# Designing a nanobody against bacterial thioredoxin

A tryptophan sits just ahead of the Cys-Gly-Pro-Cys redox motif of bacterial thioredoxin, and its broad ring is the landmark of the site this nanobody is modelled to cover.

Target sequence: MAVTNVTDADFANETNEGLVLADLGAPWCGPCKMIAPVLEELDAEMSGKAKIVKLDVDQNPETAQEYGVMSIPTLLFFKDGELVDKKVGFKSREELAETLNQHQ

Starting nanobody: ELQLVESGGGLVQAGGSLTVSCAASGFTSSYYDSGWSRQAPGKERELVAYIQLDGRTYYEDTVKGRFTISRDNAKNTLYLQMNSLKPEDTAMYYCARWDVRRDYKAYWGQGTQVTVSG

Backbone model:
Amino acid sequence: MAVTNVTDADFANETNEGLVLADLGAPWCGPCKMIAPVLEELDAEMSGKAKIVKLDVDQNPETAQEYGVMSIPTLLFFKDGELVDKKVGFKSREELAETLNQHQ
Amino acid sequence: ELQLVESGGGLVQAGGSLTVSCAASGFTSSYYDSGWSRQAPGKERELVAYIQLDGRTYYEDTVKGRFTISRDNAKNTLYLQMNSLKPEDTAMYYCARWDVRRDYKAYWGQGTQVTVSG
Repeated sequence: MAVTNVTDADFANETNEGLVLADLGAPWCGPCKMIAPVLEELDAEMSGKAKIVKLDVDQNPETAQEYGVMSIPTLLFFKDGELVDKKVGFKSREELAETLNQHQ
Repeated sequence: ELQLVESGGGLVQAGGSLTVSCAASGFTSSYYDSGWSRQAPGKERELVAYIQLDGRTYYEDTVKGRFTISRDNAKNTLYLQMNSLKPEDTAMYYCARWDVRRDYKAYWGQGTQVTVSG
């Protein structure tokens, strides 16, 4: 399992360094289930270039509140701890890879 | 007004079968993915089955081979056929739609209770 689960407690620490894609979702969310295999493939493709983490907003509501997340899945892109992009809803692997490459 | 109304829940013995339905009103039928989620007592809500606009389906591992999602576009109705039911399938079952054109904005019904005894 390459994509790592994170929590409200460790989110800042896990997104603090390098290029990180954070997937905010929930187990009841259909599009969240559809994007999960896309993110596993992307994580393998981006090994050494980017880190992908996921957070369950039902169990970890503080992070969703902090970033104004109104709909899931929401994909937050961080570069060295700074939010540099945000995507809402299902996105293709190609679009996500392009976004990550733009912020390298 | 956009509405999703589930029906067909009830009490059934283990090994039995049940179909739950979800009638949609106020929706166009063109650009939605649809699905069923469930919440058992003391558990988190989880996706059970999902059907994409193009007809591709997903099933949670614990229901695969036993549950079938289908839809009738003429009746604007989503179905979940549940076979070989087990006590652990006891849950409130929720119908949902996701608007593919609006960043997968979700619409939910109020749920229908399925209780599997024995």

Numbering is sequential along each chain, with no antibody scheme applied. The structures and binding effects described here are computed predictions, not laboratory measurements.

The nanobody's framework surrounds that tryptophan, target Trp28, with Ser37, Arg45, Leu47 and Trp108. Its CDR2 loop reaches the target helix bearing Pro31 and Met34, while CDR3 spans Cys29, Pro31 and the target stretch from Val88 to Lys91. Each design makes one or more swaps in the parent sequence, meaning the best nanobody so far, and is compared with it.

Design 1. Q: Tyr104 in CDR3 rests against target Pro31, Gly89 and Phe90. What does Tyr104→Gln do? A: It ranks far worse, and the parent sequence stays. The nanobody cannot be placed reliably, so its new contacts are unknown. A flexible, polar amide is probably a poor substitute for a flat ring on this largely nonpolar patch.

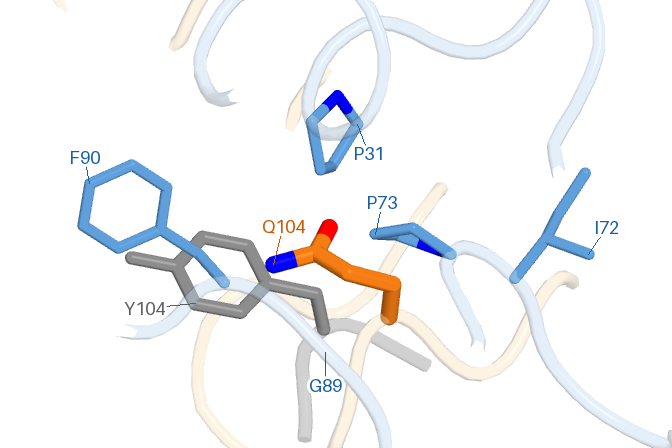
Tyr104→Gln near target Pro31, Gly89 and Phe90, with the old side chain gray, the new one orange and target residues blue. In every panel, a dashed line is a polar contact in that particular model; only those that persist from model to model count as bonds in the text.

Design 2. Q: Tyr50 in CDR2 covers target Gly30, Pro31 and Met34, and Trp98 in CDR3 meets target Cys29, Gly30 and Pro31. How does Tyr50→Val + Trp98→Tyr fare? A: The predicted effect is strongly negative, with no dependable pose, and both swaps are dropped. Glycine and proline let large rings lie close to the backbone, so smaller side chains may leave gaps. Neither swap can be singled out.

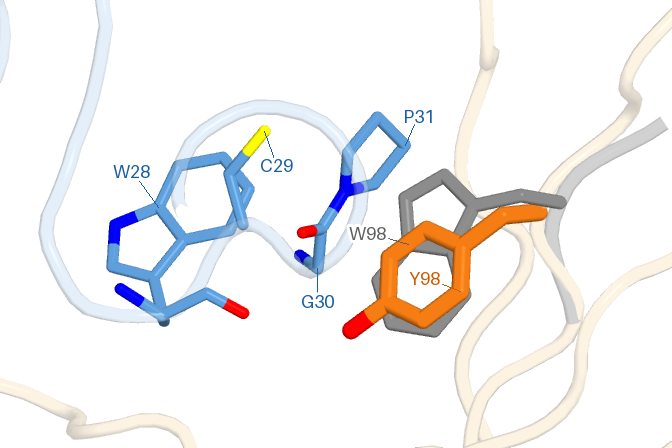
Trp98→Tyr overlaid on the parent's pose, beside target Trp28, Cys29, Gly30 and Pro31.

Design 3. Q: Arg101 in CDR3 has no lasting contact with the target. What follows from Arg101→Ser? A: The ranking is essentially unchanged, and the parent sequence is retained. Serine also finds no steady partner, which suggests that arginine's length and charge contribute little here.

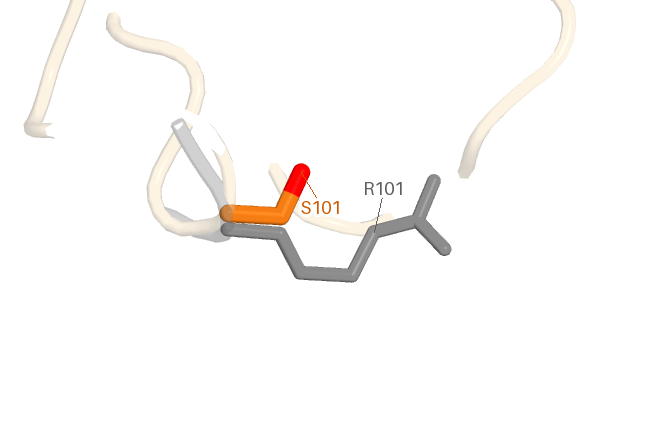
Arg101→Ser, with no target residue near enough to draw.

Design 4. Q: What if Tyr104→Leu replaces the ring facing target Pro31, Gly89 and Phe90? A: The design ranks lower and is set aside. Its placement is uncertain, but the loss is milder than with glutamine. Leucine may preserve some nonpolar contact while lacking tyrosine's reach and flat face.

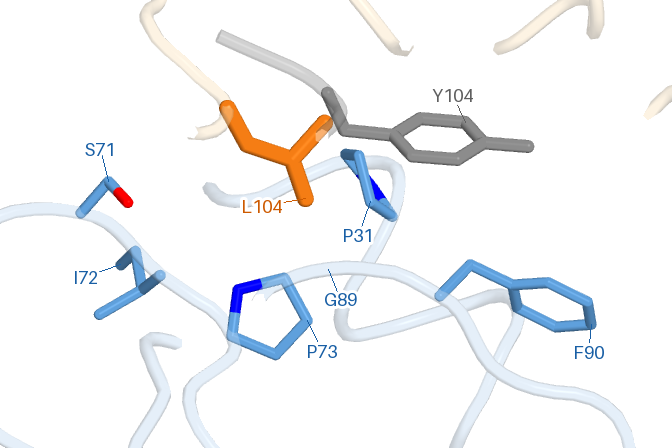
Tyr104→Leu among target residues including Pro31, Gly89 and Phe90.

Design 5. Q: The nanobody's Asp33, in CDR1, makes no steady target contact. What comes of lengthening it with Asp33→Glu? A: The swap is computed to be favorable, and Glu33 enters the parent sequence. It keeps the negative charge and likewise has no lasting partner on the target, so the contacts do not explain the gain.

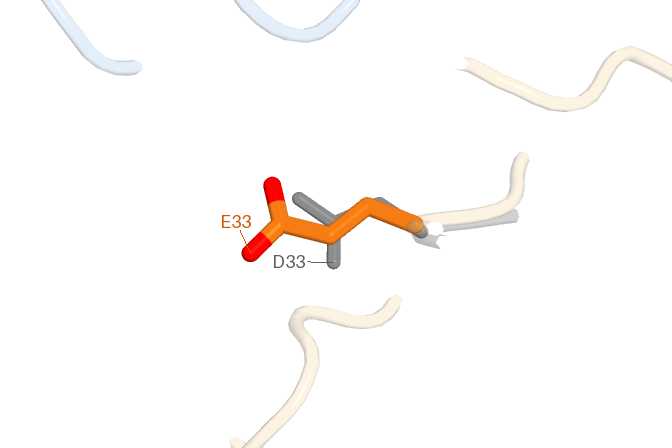
Asp33→Glu, with no target residue within drawing range.

Design 6. Q: Nanobody Tyr50 and Tyr104 share target Pro31, the first also touching Gly30 and Met34, the second Gly89 and Phe90. How does Tyr50→Pro + Tyr104→Leu compare? A: The modelled interaction gets much weaker, and the pair is discarded. No trustworthy pose emerges. Leu104 is unfavorable by itself in design 4, and proline may add to the cost by removing another ring and constraining the backbone.

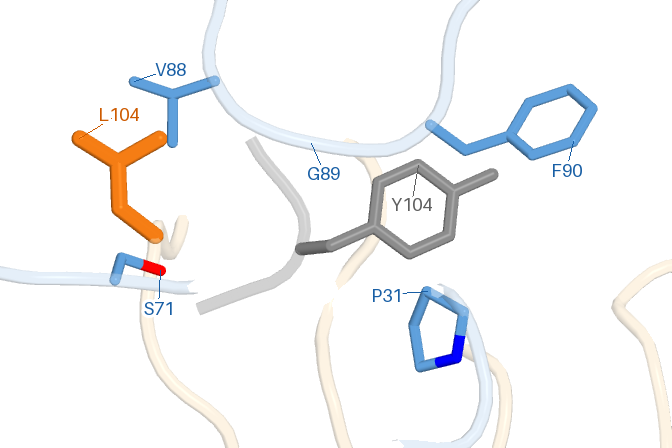
Tyr104→Leu overlaid on the parent's pose, near target Pro31, Val88, Gly89 and Phe90.

Design 7. Q: With Glu33 in place, nanobody Arg101 still lacks a steady target contact. What does Arg101→Ser do in this setting? A: The predicted effect is about neutral, so the parent sequence keeps arginine. Serine again engages nothing consistently, as expected of a position outside the contact surface.

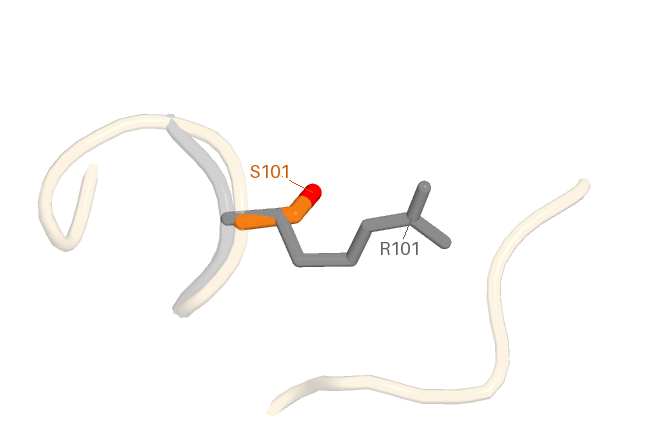
Arg101→Ser, too far from the target for any of its residues to appear.

Design 8. Q: Ser29 in CDR1 has no stable target contact, while Tyr104 lies against target Pro31, Gly89 and Phe90. What is the result of Ser29→Leu + Tyr104→His? A: It ranks better, and both swaps are carried forward. His104 touches target Val88 and Gly89, and Leu29 has no steady partner. Nanobody Trp98 trades target Gly30 for Trp28, and nanobody Asp103 loses its contact with target Val88. Histidine keeps a flat ring, which may suit the patch better than glutamine or leucine, but the gain cannot be assigned to either swap.

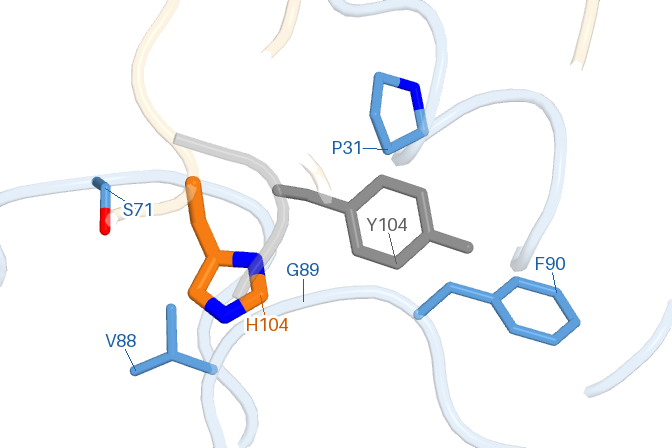
Tyr104→His beside target Pro31, Ser71, Val88, Gly89 and Phe90.

Design 9. Q: Gln52 in CDR2 leans on target Met34, and nanobody Arg101 remains unengaged. Where does Gln52→Met + Arg101→Ser rank? A: Far lower, so the parent sequence stands. Met52 still touches target Met34, while nanobody His104 gains target Pro31 and loses Val88. The earlier neutrality of Ser101 casts suspicion on Met52, though that swap is not tested alone, and these modest shifts do not explain so large a drop.

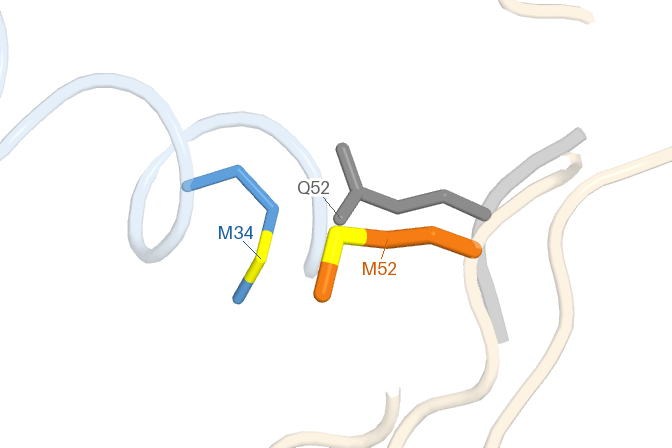
Gln52→Met next to target Met34.

Design 10. Q: Nanobody Tyr50 spans target Gly30, Pro31 and Met34. What happens with Tyr50→Met alone? A: The swap is computed to be highly unfavorable and is not kept. The complex has no reliable arrangement to inspect. Since methionine is nonpolar but flexible, this end of the target helix seems to call for something more particular to tyrosine, probably its rigid, broad face.

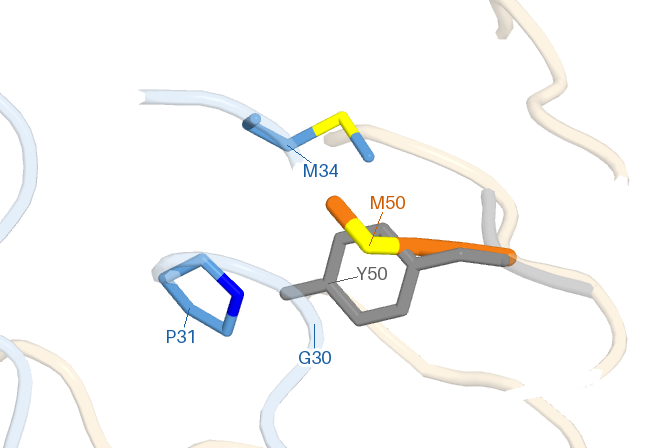
Tyr50→Met overlaid on the parent's pose, with target Gly30, Pro31 and Met34.

Design 11. Q: Nanobody Gln52 contacts target Met34, and Lys105 in CDR3 just grazes target Met70 and Ser71. What does Gln52→Phe + Lys105→Val bring? A: The design ranks far worse, cannot be positioned with confidence, and is dropped. Phenylalanine might crowd the helix, or branched valine might reshape CDR3. Both designs with a nonpolar residue at position 52 fare poorly, but each includes a second swap.

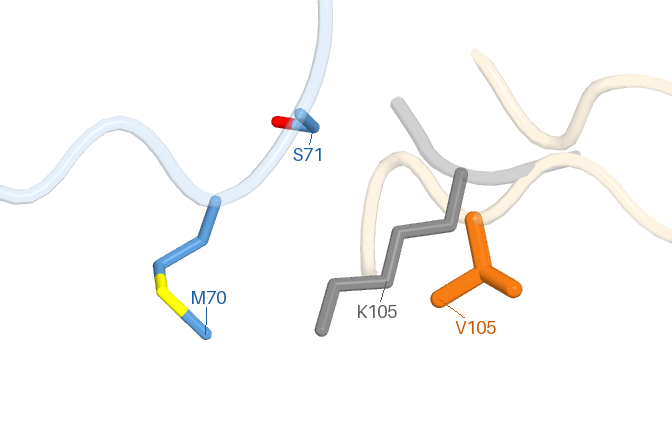
Lys105→Val overlaid on the parent's pose, near target Met70 and Ser71.

Design 12. Q: In CDR2, Tyr50 covers target Gly30, Pro31 and Met34, and Tyr58 lies along target Lys33 and Met34. How does Tyr50→Arg + Tyr58→Ala turn out? A: The predicted effect is large and negative, leaving the parent sequence as it is. No clear pose is found. Arginine would bring a charge onto a nonpolar surface and alanine would uncover the target's methionine, so either could contribute.

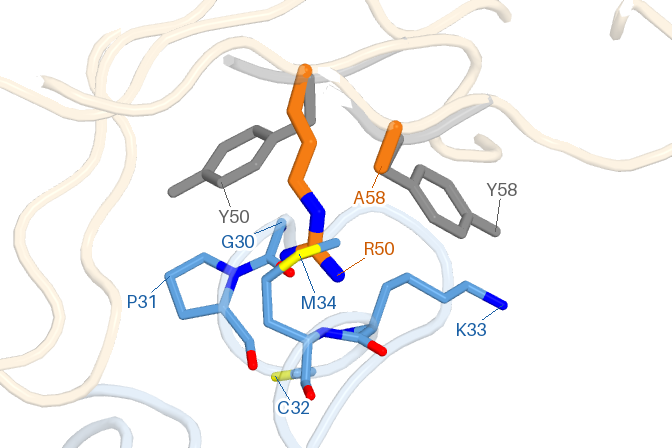
Tyr50→Arg + Tyr58→Ala overlaid on the parent's pose, beside target Gly30 through Met34.

Design 13. Q: Nanobody His104 touches target Val88 and Gly89, whereas Arg101 has no regular partner. What is the effect of Arg101→Ser + His104→Tyr? A: The modelled interaction gets stronger, and this becomes the parent sequence. Tyr104 contacts target Pro31, Val88, Gly89 and Phe90 and forms a hydrogen bond to the Phe90 backbone, while Ser101 stays unengaged. Tyrosine's fuller fit is a plausible reason, given that Ser101 alone is neutral in earlier parents, though the swaps are not separated here. This also cautions against crediting histidine for design 8.

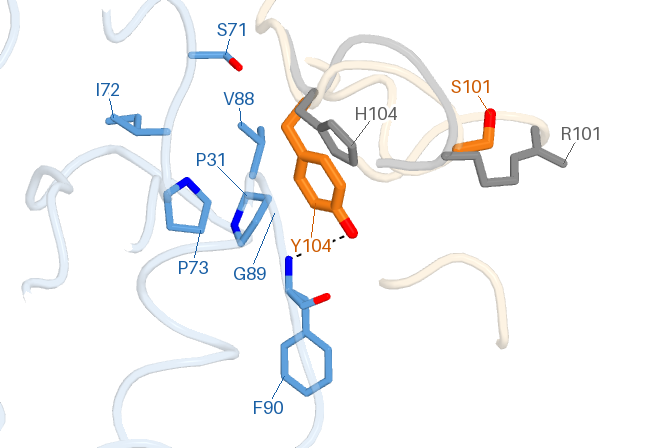
Arg101→Ser + His104→Tyr, with target residues including Pro31, Val88, Gly89 and Phe90.

Design 14. Q: In CDR3, Asp103 now makes a backbone hydrogen bond to target Ser71, which Lys105 also touches. How does Asp103→Asn + Lys105→Asp rank? A: Worse, and neither swap is adopted. Asn103 keeps the backbone bond, and Asp105 forms its own hydrogen bond to target Ser71. Rearranging the loop's charges may cost more than that bond returns, especially as aspartate must shed water to make it.

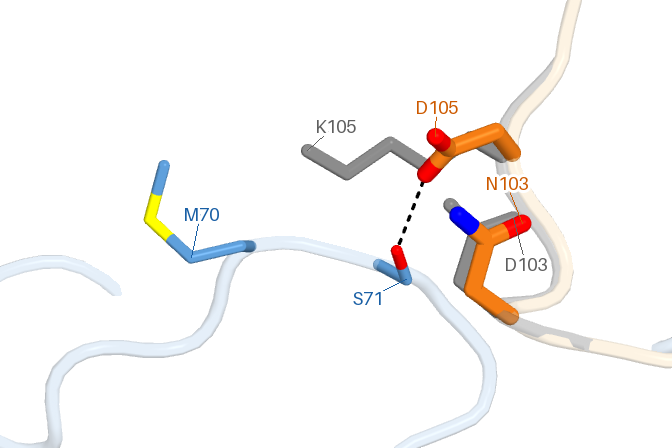
Asp103→Asn + Lys105→Asp beside target Met70 and Ser71.

Design 15. Q: What does the single swap Asp103→Ser do to a residue linked through its backbone to target Ser71? A: The design ranks far lower, so aspartate stays. The backbone bond survives with serine, leaving the loss unexplained by the contacts. Aspartate may help shape CDR3 or supply a useful charge. It forms a salt bridge with target Lys91 in the starting design, although that pairing is not seen in the current parent.

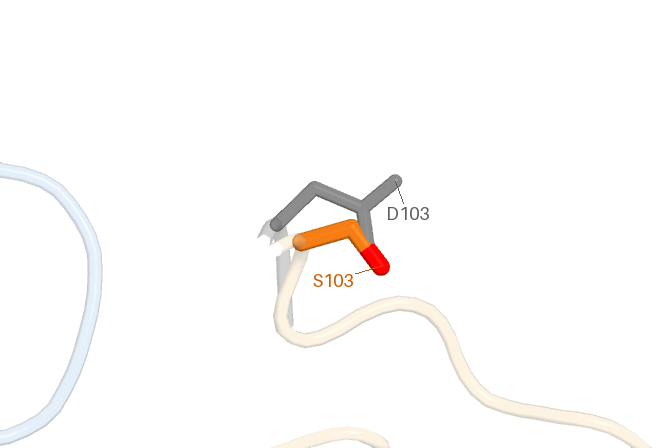
Asp103→Ser, with no target residue close enough to show.

Design 16. Q: And what of Asp103→Gly, at the same backbone link to target Ser71? A: The modelled interaction becomes far weaker, and the swap is rejected. This time the pose itself is uncertain. Glycine's flexibility may loosen the loop, and together with the serine result it suggests that the side chain matters even when the visible contact uses the backbone.

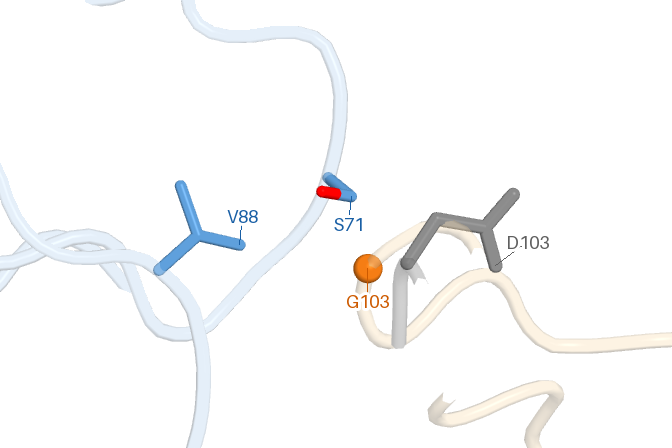
Asp103→Gly near target Ser71 and Val88.

Design 17. Q: Nanobody Tyr104 sits against target Pro31 and Val88 through Phe90, bonding to the Phe90 backbone, and Lys105 meets target Ser71. What follows from Tyr104→Phe + Lys105→Met? A: The pair is computed to be strongly unfavorable and is left behind. Phe104 retains target Pro31, Gly89 and Phe90 but loses Val88 and the hydrogen bond, while Met105 still touches Ser71. The missing hydroxyl is a plausible cause, but so is the loss of lysine's charge.

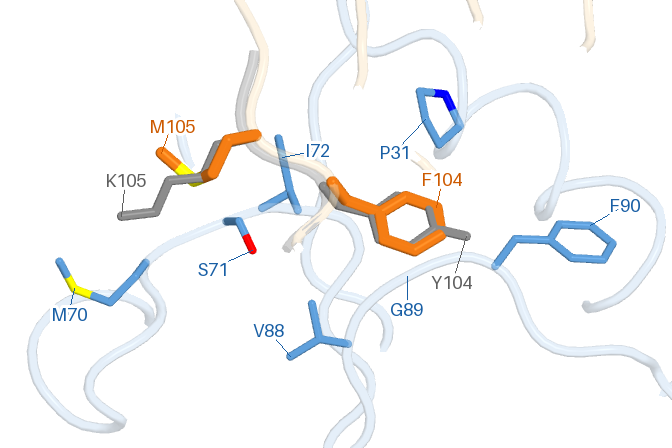
Tyr104→Phe + Lys105→Met, with target residues including Pro31, Ser71, Val88 and Phe90.

Design 18. Q: Nanobody Tyr58 flanks target Lys33 and Met34, and Tyr104 bridges target Pro31 and the Val88 to Phe90 stretch. How does Tyr58→Trp + Tyr104→Lys fare? A: It ranks much worse, and the parent sequence is unchanged. With no reliable pose, the reasons are tentative. Lysine, like glutamine and leucine at position 104, lacks a ring, and the bulkier tryptophan may fit poorly beside the helix.

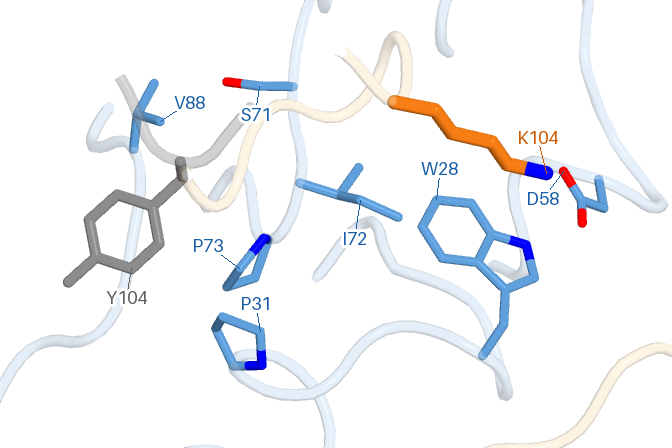
Tyr104→Lys overlaid on the parent's pose, with target residues including Pro31, Ser71 and Val88.

The best overall is design 13, which differs from the start by Ser29→Leu + Asp33→Glu + Arg101→Ser. It ranks far better than the starting nanobody, and its interface is predicted with confidence. None of these swapped residues contacts the target steadily, so any benefit from them is presumably indirect, perhaps through loop shape.

Final nanobody: ELQLVESGGGLVQAGGSLTVSCAASGFTLSYYESGWSRQAPGKERELVAYIQLDGRTYYEDTVKGRFTISRDNAKNTLYLQMNSLKPEDTAMYYCARWDVSRDYKAYWGQGTQVTVSG

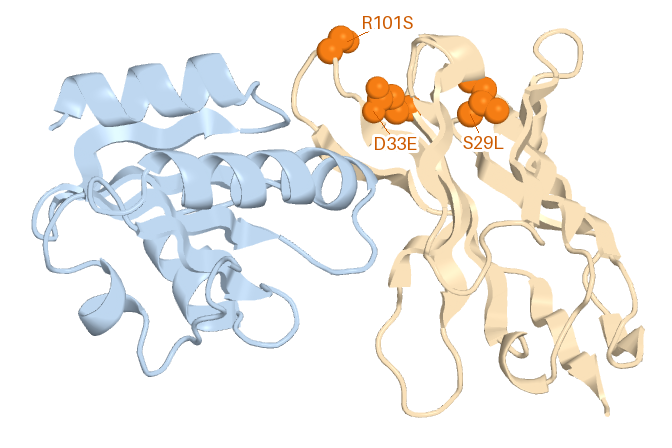
The final complex, with the target pale blue, the nanobody pale orange and side chains that differ from the start as orange spheres.

The predictions favor a binder that surrounds target Trp28 and lays aromatic rings around target Pro31. Nanobody Arg45, Leu47, Trp98 and Trp108 enclose the tryptophan, while Ser37 and Leu47 hydrogen bond to the target backbone at Trp28 and Pro27. The framework positions are never varied, so their importance rests on the modelled structure alone.

The clearest predicted preferences in the nanobody are tyrosine at 50, over target Gly30, Pro31 and Met34; aspartate at 103, by target Ser71; and a flat ring with a polar group at 104, where tyrosine reaches the target's Phe90 backbone and histidine appears tolerated. Paired swaps give less direct support for keeping Gln52, Tyr58, Trp98 and Lys105. The predictions disfavor exchanging the interface rings for small, flexible or charged side chains, or trimming Asp103, and they leave the most room for change at loop positions outside the contact surface.